User: Which surface of the Drosophila SPT6 SH2 domain does this antibody Fv cover?

Target: IYARRVIAHPSFFNKSYAEVVAMLAEADQGEVALRPSSKSKDHLTATWKVADDIFQHIDVREEGKENDFSLGRSLWIGTEEFEDLDEIIARHIMPMALAARELIQYKYYKPN

Starting design: VH: EVTLKESGPALVKPTQTLTLTCTFSGFSLTKSHMGVGWIRQPPGKALEWLANIWGDDEKYYNPSLKNRLTISKDTSKNQVVLTMTNMDPVDTATYYCARITYRYLLVWGQGTMVTVSS VL: DIQMTQSPSSLSASVGDRVTITCLASEDINKLLAWYQQKPGKAPKLLIYALMFLLSGVPSRFSGSGSGTDYTLTISSLQPEDFATYYCQQGYSYPWTFGGGTKVEIK

Here is the predicted structure of the unmutated complex.
Amino acid sequence: IYARRVIAHPSFFNKSYAEVVAMLAEADQGEVALRPSSKSKDHLTATWKVADDIFQHIDVREEGKENDFSLGRSLWIGTEEFEDLDEIIARHIMPMALAARELIQYKYYKPN
Amino acid sequence: EVTLKESGPALVKPTQTLTLTCTFSGFSLTKSHMGVGWIRQPPGKALEWLANIWGDDEKYYNPSLKNRLTISKDTSKNQVVLTMTNMDPVDTATYYCARITYRYLLVWGQGTMVTVSS
Amino acid sequence: DIQMTQSPSSLSASVGDRVTITCLASEDINKLLAWYQQKPGKAPKLLIYALMFLLSGVPSRFSGSGSGTDYTLTISSLQPEDFATYYCQQGYSYPWTFGGGTKVEIK
Repeated sequence: IYARRVIAHPSFFNKSYAEVVAMLAEADQGEVALRPSSKSKDHLTATWKVADDIFQHIDVREEGKENDFSLGRSLWIGTEEFEDLDEIIARHIMPMALAARELIQYKYYKPN
Repeated sequence: EVTLKESGPALVKPTQTLTLTCTFSGFSLTKSHMGVGWIRQPPGKALEWLANIWGDDEKYYNPSLKNRLTISKDTSKNQVVLTMTNMDPVDTATYYCARITYRYLLVWGQGTMVTVSS
Repeated sequence: DIQMTQSPSSLSASVGDRVTITCLASEDINKLLAWYQQKPGKAPKLLIYALMFLLSGVPSRFSGSGSGTDYTLTISSLQPEDFATYYCQQGYSYPWTFGGGTKVEIK
């Protein structure tokens, strides 16, 4: 189920899975886009560009929404709680993106 | 959606040359970090990497196969072709092609069983 | 060539068990390791790339860890659909090499 949301954040987009991936294809590695989940009105999906042509999709569960369109007051990735979208990016996504940058690009440093 | 499918003969006689075609969809084989690889698996045994071809046409081969392998691509047809010369019964295996991104085999074809027997 | 030694070659476990599979590289592969799952009669399927990154749709009960030459795949609570053969693969240097596989069977 896809629903338009009223969320004011530079990394949030009322876009589909395909639209977000197309947008990120032109973005730098590590760039993130959050969008409404097709799973539920109480979920967001955070998609980040791991490397060219590799994307990760992270389910974000919301609790305490004031209405169907607003951002939940509590956000969850698995069992970990976050207060807002900035915290998700800084504490969850950015550390993974930094680790991935070192591990993905090694293809051409050691050719046969 | 990325898909790959292997095609070629199911039966080959010893000394003959095997030609396998990997037909894929859902990506273009044009970027240097994207490739197609070939992997084989003898019945009941482990996986063995055979060869890679990259979008910039760089090619890498398993040296254990002593120049028996040739890999090529036709980007306009979304195909990769593997040739393996001087087939022997020990080469009996399921042959897979797979999409490579960087160093990882992200999507595999279903495989094609090739039996080498007199 | 970098040899990948996988252990155990097989194991029996019950649903709900924690399962650990080990992969040893003959030289340092700098965490450039992937794990694949293969069910009988099917093609392998990528589970984990670049040591610890789960491919989309892979359950969170799977995790990868390690460094240097020593690497581990862990399934925290084994499920019926996890009975399969698992392979590690180094992508550090050519030729790319796989471990011998670990068959996980129902007890």

Model: It covers a hydrophobic patch where target strand residues W48, A51 and I54 meet helical residues M96, A99, A100, L103 and I104. It also reaches the target's acidic D52–D53 turn and the loop around K107. The structures and binding changes all come from computational prediction, not measurement. Numbering runs sequentially along each chain rather than following an antibody scheme.

User: Heavy-chain Y60 has no consistent target contact. Is Y60F a gain, a loss or neutral for binding?

Model: Neutral, as predicted, so the start remains the working design. Phenylalanine makes no consistent contact either, suggesting the hydroxyl is dispensable. Contacts with target K107 and Y108 appear elsewhere without changing the outcome.

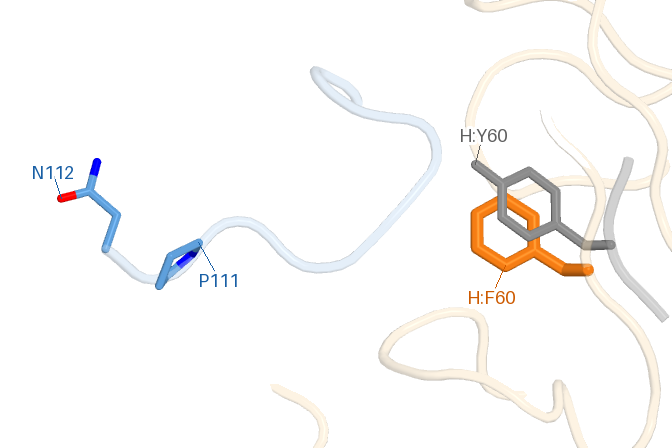
Heavy-chain Y60F with target P111 and N112, showing the old side chain in gray, the new in orange and target residues in blue. Dashes in these pictures mark polar contacts in a single prediction; the text counts only contacts that most of the models share.

User: Light-chain L54 hydrogen-bonds through its backbone to target Q56. What verdict would you give L54S?

Model: Unfavourable; predicted binding goes down. The variant has no reliable placement on the target. Serine has the same backbone, so leucine's side chain may help hold the loop in shape.

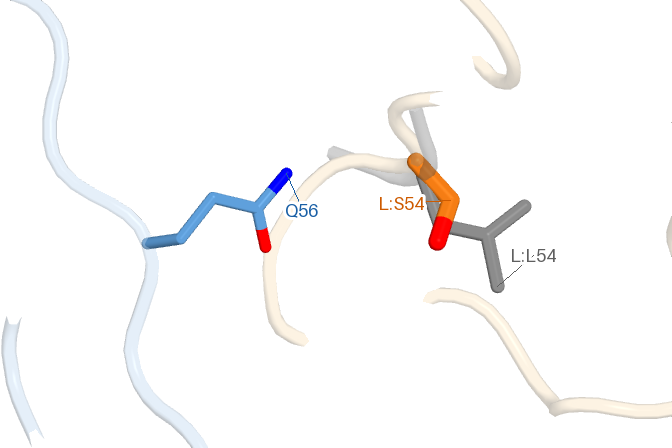
Light-chain L54S overlaid on the earlier pose, with target Q56.

User: Light-chain F53 rests against target W48, M96, A99 and A100. Does F53Y leave binding increased, decreased or unchanged?

Model: Decreased, in the prediction, and the bound arrangement is uncertain. This patch is largely nonpolar, so burying a hydroxyl there probably costs more than it returns.

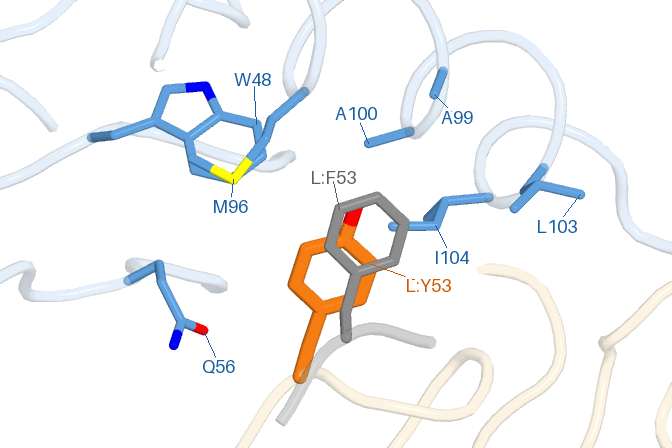
Light-chain F53Y with target W48, M96, A99 and A100.

User: Heavy-chain L106, in CDR-H3, makes no lasting target contact. How would you label L106F?

Model: A predicted gain, and it becomes the working design. The ring reaches target I54, and that hydrophobic packing apparently outweighs the loss of hydrogen bonds elsewhere to target D53 and Q56.

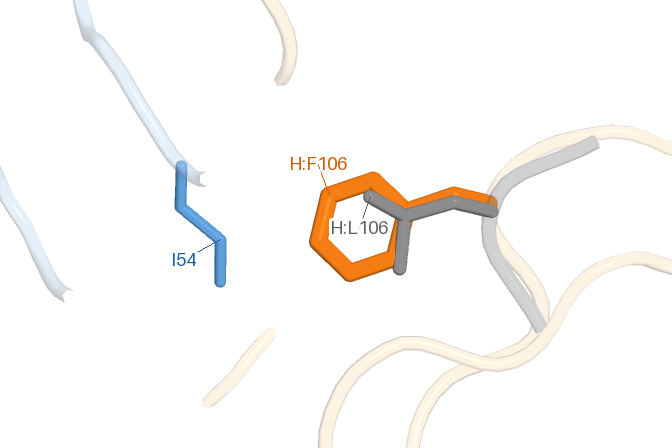
Heavy-chain L106F with target I54.

User: Heavy-chain W54 lies against target K107, heavy-chain D56 and E58 form salt bridges to it, and heavy-chain Y104 grazes target L103. What is your verdict on W54V, D56W, E58I and Y104L together?

Model: Strongly unfavourable; predicted binding falls sharply, and no dependable pose emerges. Removing the aromatic and acidic partners of a lysine is a plausible cause, but no single substitution can be blamed.

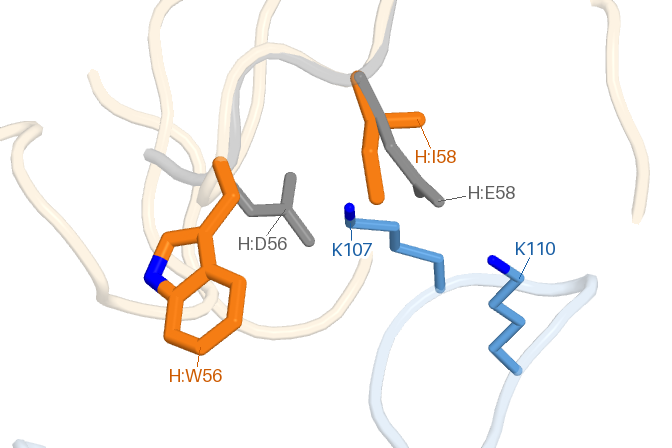
Heavy-chain D56W and E58I overlaid on the earlier pose, with target K107 and K110.

User: Heavy-chain M34 sits against target D53. Classify the effect of M34H.

Model: Predicted binding is decreased. Histidine hydrogen-bonds to target D53, while light-chain F53 loses contact with target A99. The new bond may not repay the cost of taking polar groups out of water.

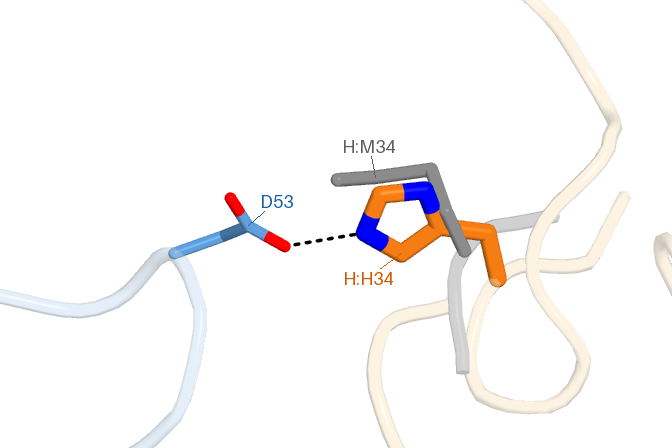
Heavy-chain M34H with target D53.

User: Heavy-chain F106 contacts target I54. Is F106V a gain, a loss or neutral?

Model: A large predicted loss, with no trustworthy bound structure. Valine is probably too short to reach target I54, which fits leucine also doing worse than phenylalanine here.

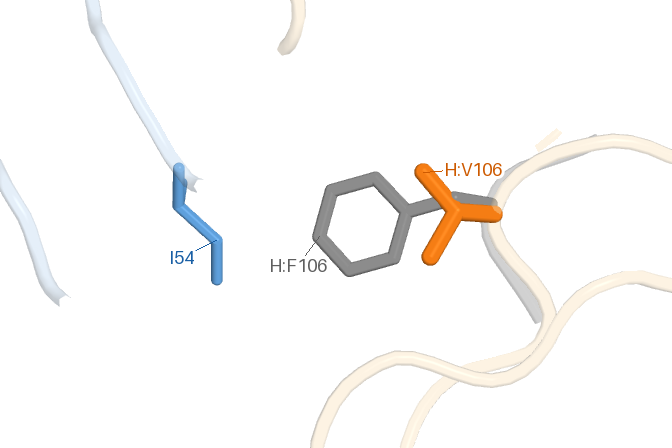
Heavy-chain F106V overlaid on the earlier pose, with target I54.

User: Light-chain L32, in CDR-L1, leans on target L103. How do you judge L32F?

Model: Favourable; modelled binding goes up, and the substitution joins the working design. The ring only brushes target L103 and Q105, while light-chain S56 gains a hydrogen bond to the backbone of target H57. The local contacts do not readily explain the improvement.

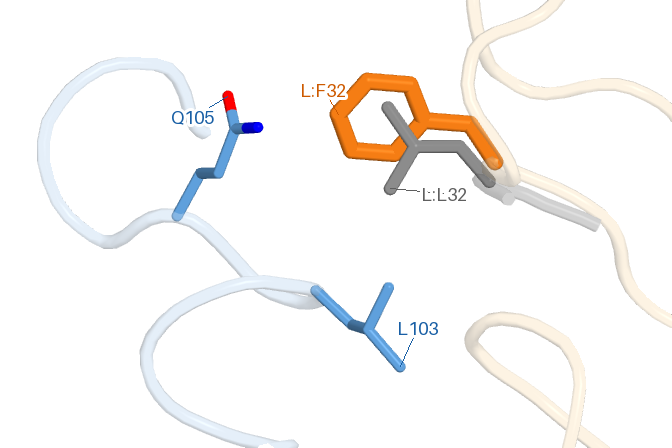
Light-chain L32F with target L103 and Q105.

User: Heavy-chain R103 hydrogen-bonds to target Y108's backbone, and heavy-chain F106 meets target I54. Light-chain F32 skims target L103 and Q105, and light-chain G91 skims target P111. Classify heavy-chain R103K and F106L combined with light-chain F32L and G91I.

Model: Computed binding is greatly decreased. The lysine lies against target K107, the leucines only graze target I54 and L103, and the isoleucine finds no regular partner. Undoing both beneficial phenylalanines likely contributes.

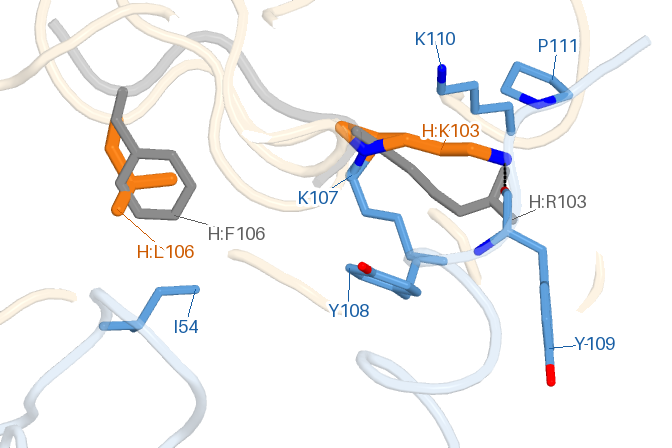
Heavy-chain R103K and F106L with target I54, K107 and Y108.

User: Heavy-chain S32 grazes target K110, now the salt-bridge partner of heavy-chain E58. Heavy-chain Y102 contacts target A51, I54, I104, Y106 and Y109 and hydrogen-bonds to target D52's backbone. Light-chain Y49 covers target I54 and I104. Label heavy-chain S32M, E58W and Y102I with light-chain Y49V.

Model: A large predicted loss. The antibody sits differently, with methionine on target M94 and P95, tryptophan on target R91, and isoleucine on target M96, A99 and L103. Valine has no stable contact. Losing the aromatic cover over target I54 and I104 may unseat the original pose, though these substitutions are not separated.

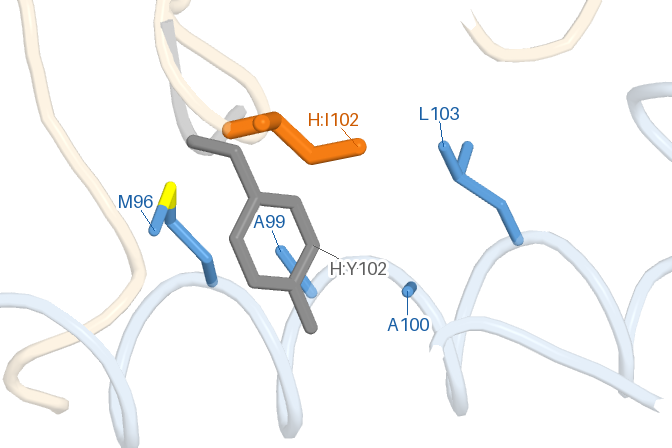
Heavy-chain Y102I with target M96, A99, A100 and L103, the old binder overlaid on the new pose.

User: Light-chain S56 hydrogen-bonds to target H57's backbone. What verdict does S56R get?

Model: Unfavourable; expected binding goes down. Arginine hydrogen-bonds to target Y17 and lies against it and target H57, but the backbone bond disappears, as does light-chain F53's contact with target A99. The new contacts of this flexible side chain apparently do not compensate.

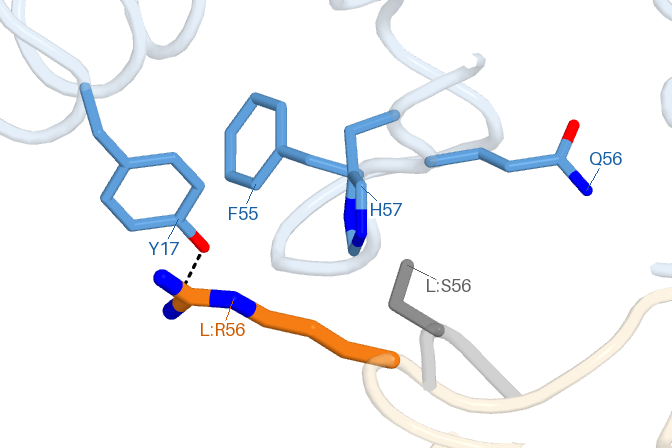
Light-chain S56R with target Y17 and H57.

User: Heavy-chain R103 bonds to target Y108's backbone. With R103K alone, is binding increased, decreased or unchanged?

Model: Decreased, by prediction. Lysine hydrogen-bonds to the backbones of target Y106 and Y108, while light-chain S56 loses its bond to target H57. Keeping the charge is evidently not enough, and the local contacts give no clear reason.

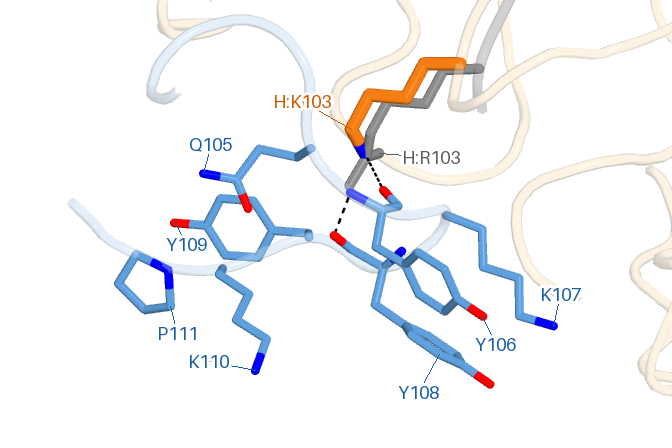
Heavy-chain R103K with target Y106, K107 and Y108.

User: Heavy-chain K31 forms a salt bridge with target D53, and heavy-chain S32 brushes target K110. Light-chain M52 contacts target L103, and light-chain S93 brushes target P111. Label heavy-chain K31R and S32F with light-chain M52F and S93I.

Model: A predicted loss. Arginine keeps the salt bridge, heavy-chain F32 meets target Y109, and light-chain F52 meets target A99 and L103. Isoleucine has no lasting contact, and heavy-chain R103 loses its bond to target Y108. The added bulk may disturb the fit, but the cause is unresolved.

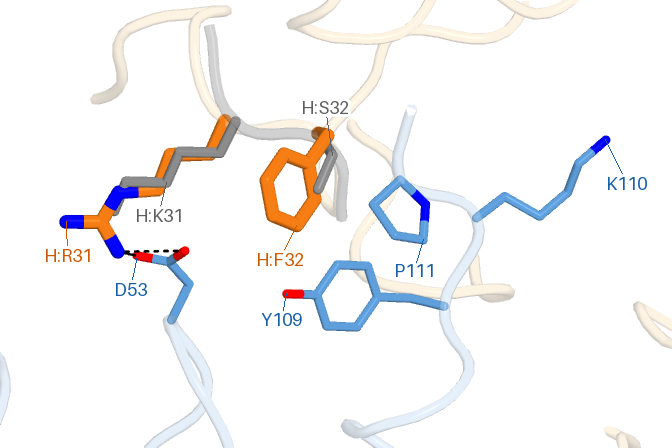
Heavy-chain S32F and K31R with target D53, Y109 and K110.

User: What is your verdict on heavy-chain R103M, given arginine's hydrogen bond to target Y108?

Model: Neutral; predicted binding is flat, and the working design keeps arginine. Methionine settles against target Y108, so packing may stand in for the hydrogen bond.

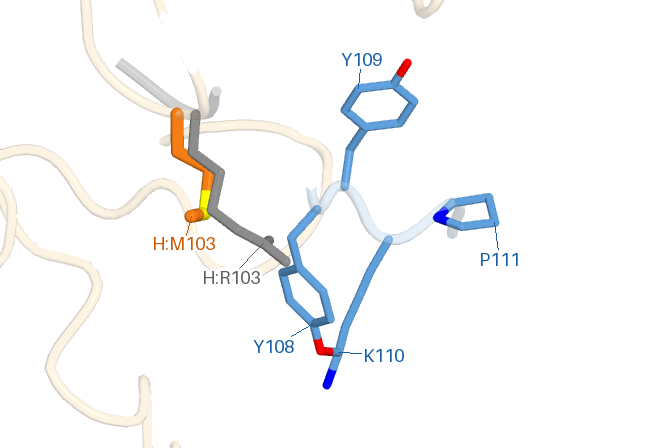
Heavy-chain R103M with target Y108 through P111.

User: How would you classify heavy-chain R103V, replacing that same hydrogen-bonding arginine?

Model: Essentially unchanged in predicted binding, so arginine stays. Valine also rests against target Y108. With methionine and valine tolerated and lysine worse, positive charge seems unnecessary here.

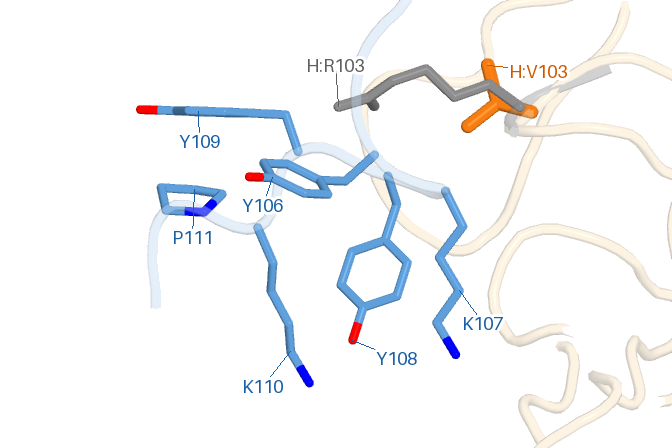
Heavy-chain R103V with target Y106 through P111.

User: Light-chain K31 lies along target L103. Is K31V a gain, a loss or neutral?

Model: A predicted loss. Valine still touches target L103, so the contacts leave this unexplained. Lysine's long hydrocarbon stem may simply fit better while leaving its charge in water.

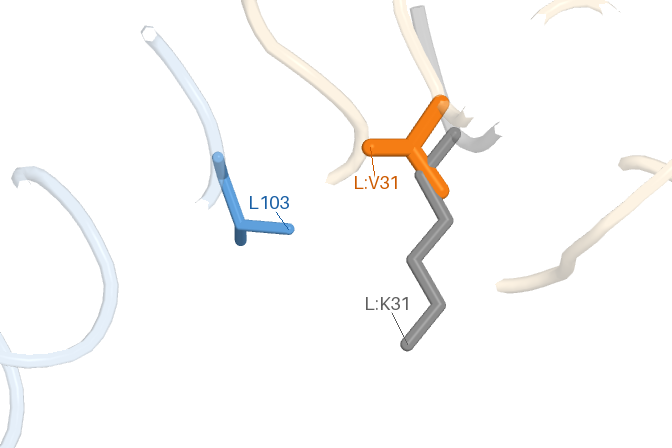
Light-chain K31V with target L103.

User: Around target K110, heavy-chain S32 makes slight contact, heavy-chain W54 packs and heavy-chain E58 forms a salt bridge. Light-chain A50 touches target I104. How do you judge heavy-chain S32R, W54Y and E58Y with light-chain A50W?

Model: Strongly unfavourable; modelled binding drops steeply. The pose shifts, with the new tryptophan on target A99, A100 and L103, while light-chain K31 and F53 lose contacts there. Heavy-chain Y58 packs against and hydrogen-bonds to target K110, heavy-chain Y54 has no consistent partner, and heavy-chain R32 brings positive charge near that lysine. Crowding and repulsion could both contribute.

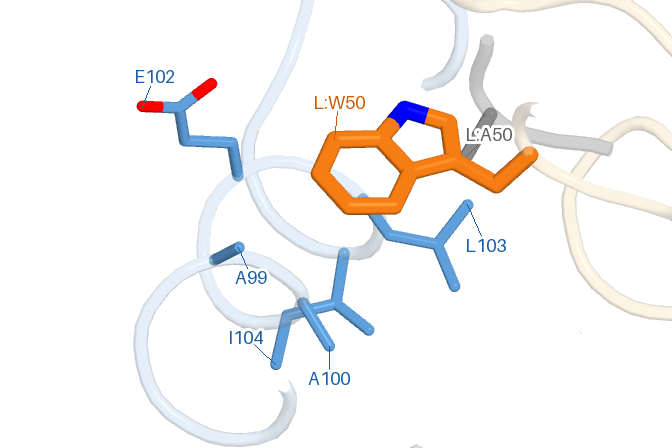
Light-chain A50W with target A99, A100, L103 and I104.

User: Heavy-chain M34 contacts target D53, heavy-chain Y60 now grazes target K110, and heavy-chain T101 contacts target I54. Light-chain L55 has no regular target partner. Classify heavy-chain M34V, Y60F and T101L with light-chain L55Q.

Model: Predicted binding is increased, and all four enter the working design. Leucine packs against target D53 and I54, valine only skims target D53, and neither phenylalanine nor glutamine holds a contact. Light-chain S56 loses its bond to target H57. Broader packing by leucine is a plausible reason, but no variant isolates it.

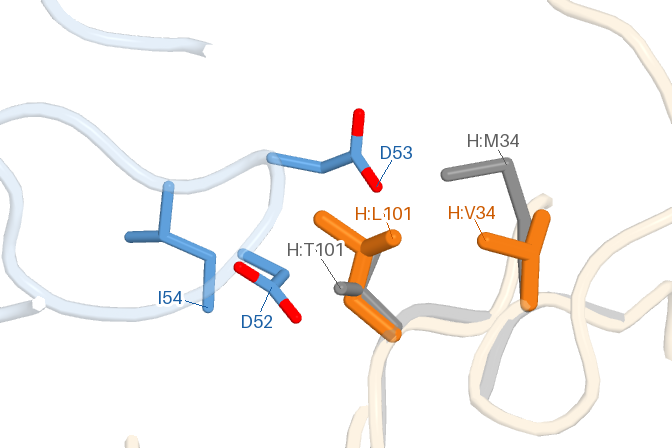
Heavy-chain T101L and M34V with target D52, D53 and I54.

User: Which design is best overall?

Model: The one carrying heavy-chain M34V, Y60F, T101L and L106F with light-chain L32F and L55Q. It is predicted to bind far better than the start, with moderate confidence in its modelled interface.

Final design: VH: EVTLKESGPALVKPTQTLTLTCTFSGFSLTKSHVGVGWIRQPPGKALEWLANIWGDDEKFYNPSLKNRLTISKDTSKNQVVLTMTNMDPVDTATYYCARILYRYLFVWGQGTMVTVSS VL: DIQMTQSPSSLSASVGDRVTITCLASEDINKFLAWYQQKPGKAPKLLIYALMFLQSGVPSRFSGSGSGTDYTLTISSLQPEDFATYYCQQGYSYPWTFGGGTKVEIK

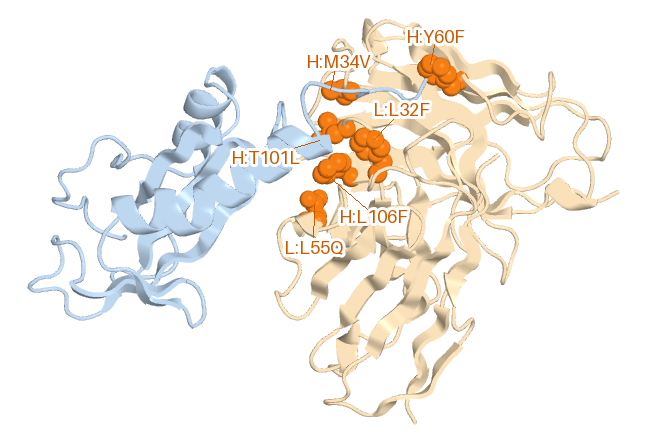
The final complex, with the target pale blue, the binder pale orange and side chains that differ from the start as orange spheres.

User: What does this target want from a binder?

Model: The predictions favor hydrophobic, largely aromatic cover for its strands and helix. Heavy-chain L101, Y102 and F106 and light-chain Y49 surround target I54, with both tyrosines also reaching target I104. Light-chain F53 covers target W48, M96, A99 and A100, while light-chain K31, F32 and A50 meet target L103. Single substitutions support phenylalanine at heavy-chain 106 and light-chain 32 and 53, along with keeping light-chain K31, L54 and S56.

At the target's acidic turn, the favored design offers target D53 a salt bridge from heavy-chain K31 and a hydrogen bond from heavy-chain H33. Beside target Y108, heavy-chain 103 accepts arginine, methionine or valine, but does worse with lysine.

The predictions argue against a hydroxyl on light-chain F53, a smaller aliphatic side chain at heavy-chain 106 and histidine at heavy-chain 34. Less certainly, because the evidence comes from combined substitutions, they discourage shrinking the central tyrosines, adding bulk at light-chain 50, or stripping the aromatic and acidic CDR-H2 residues that face the target's lysines.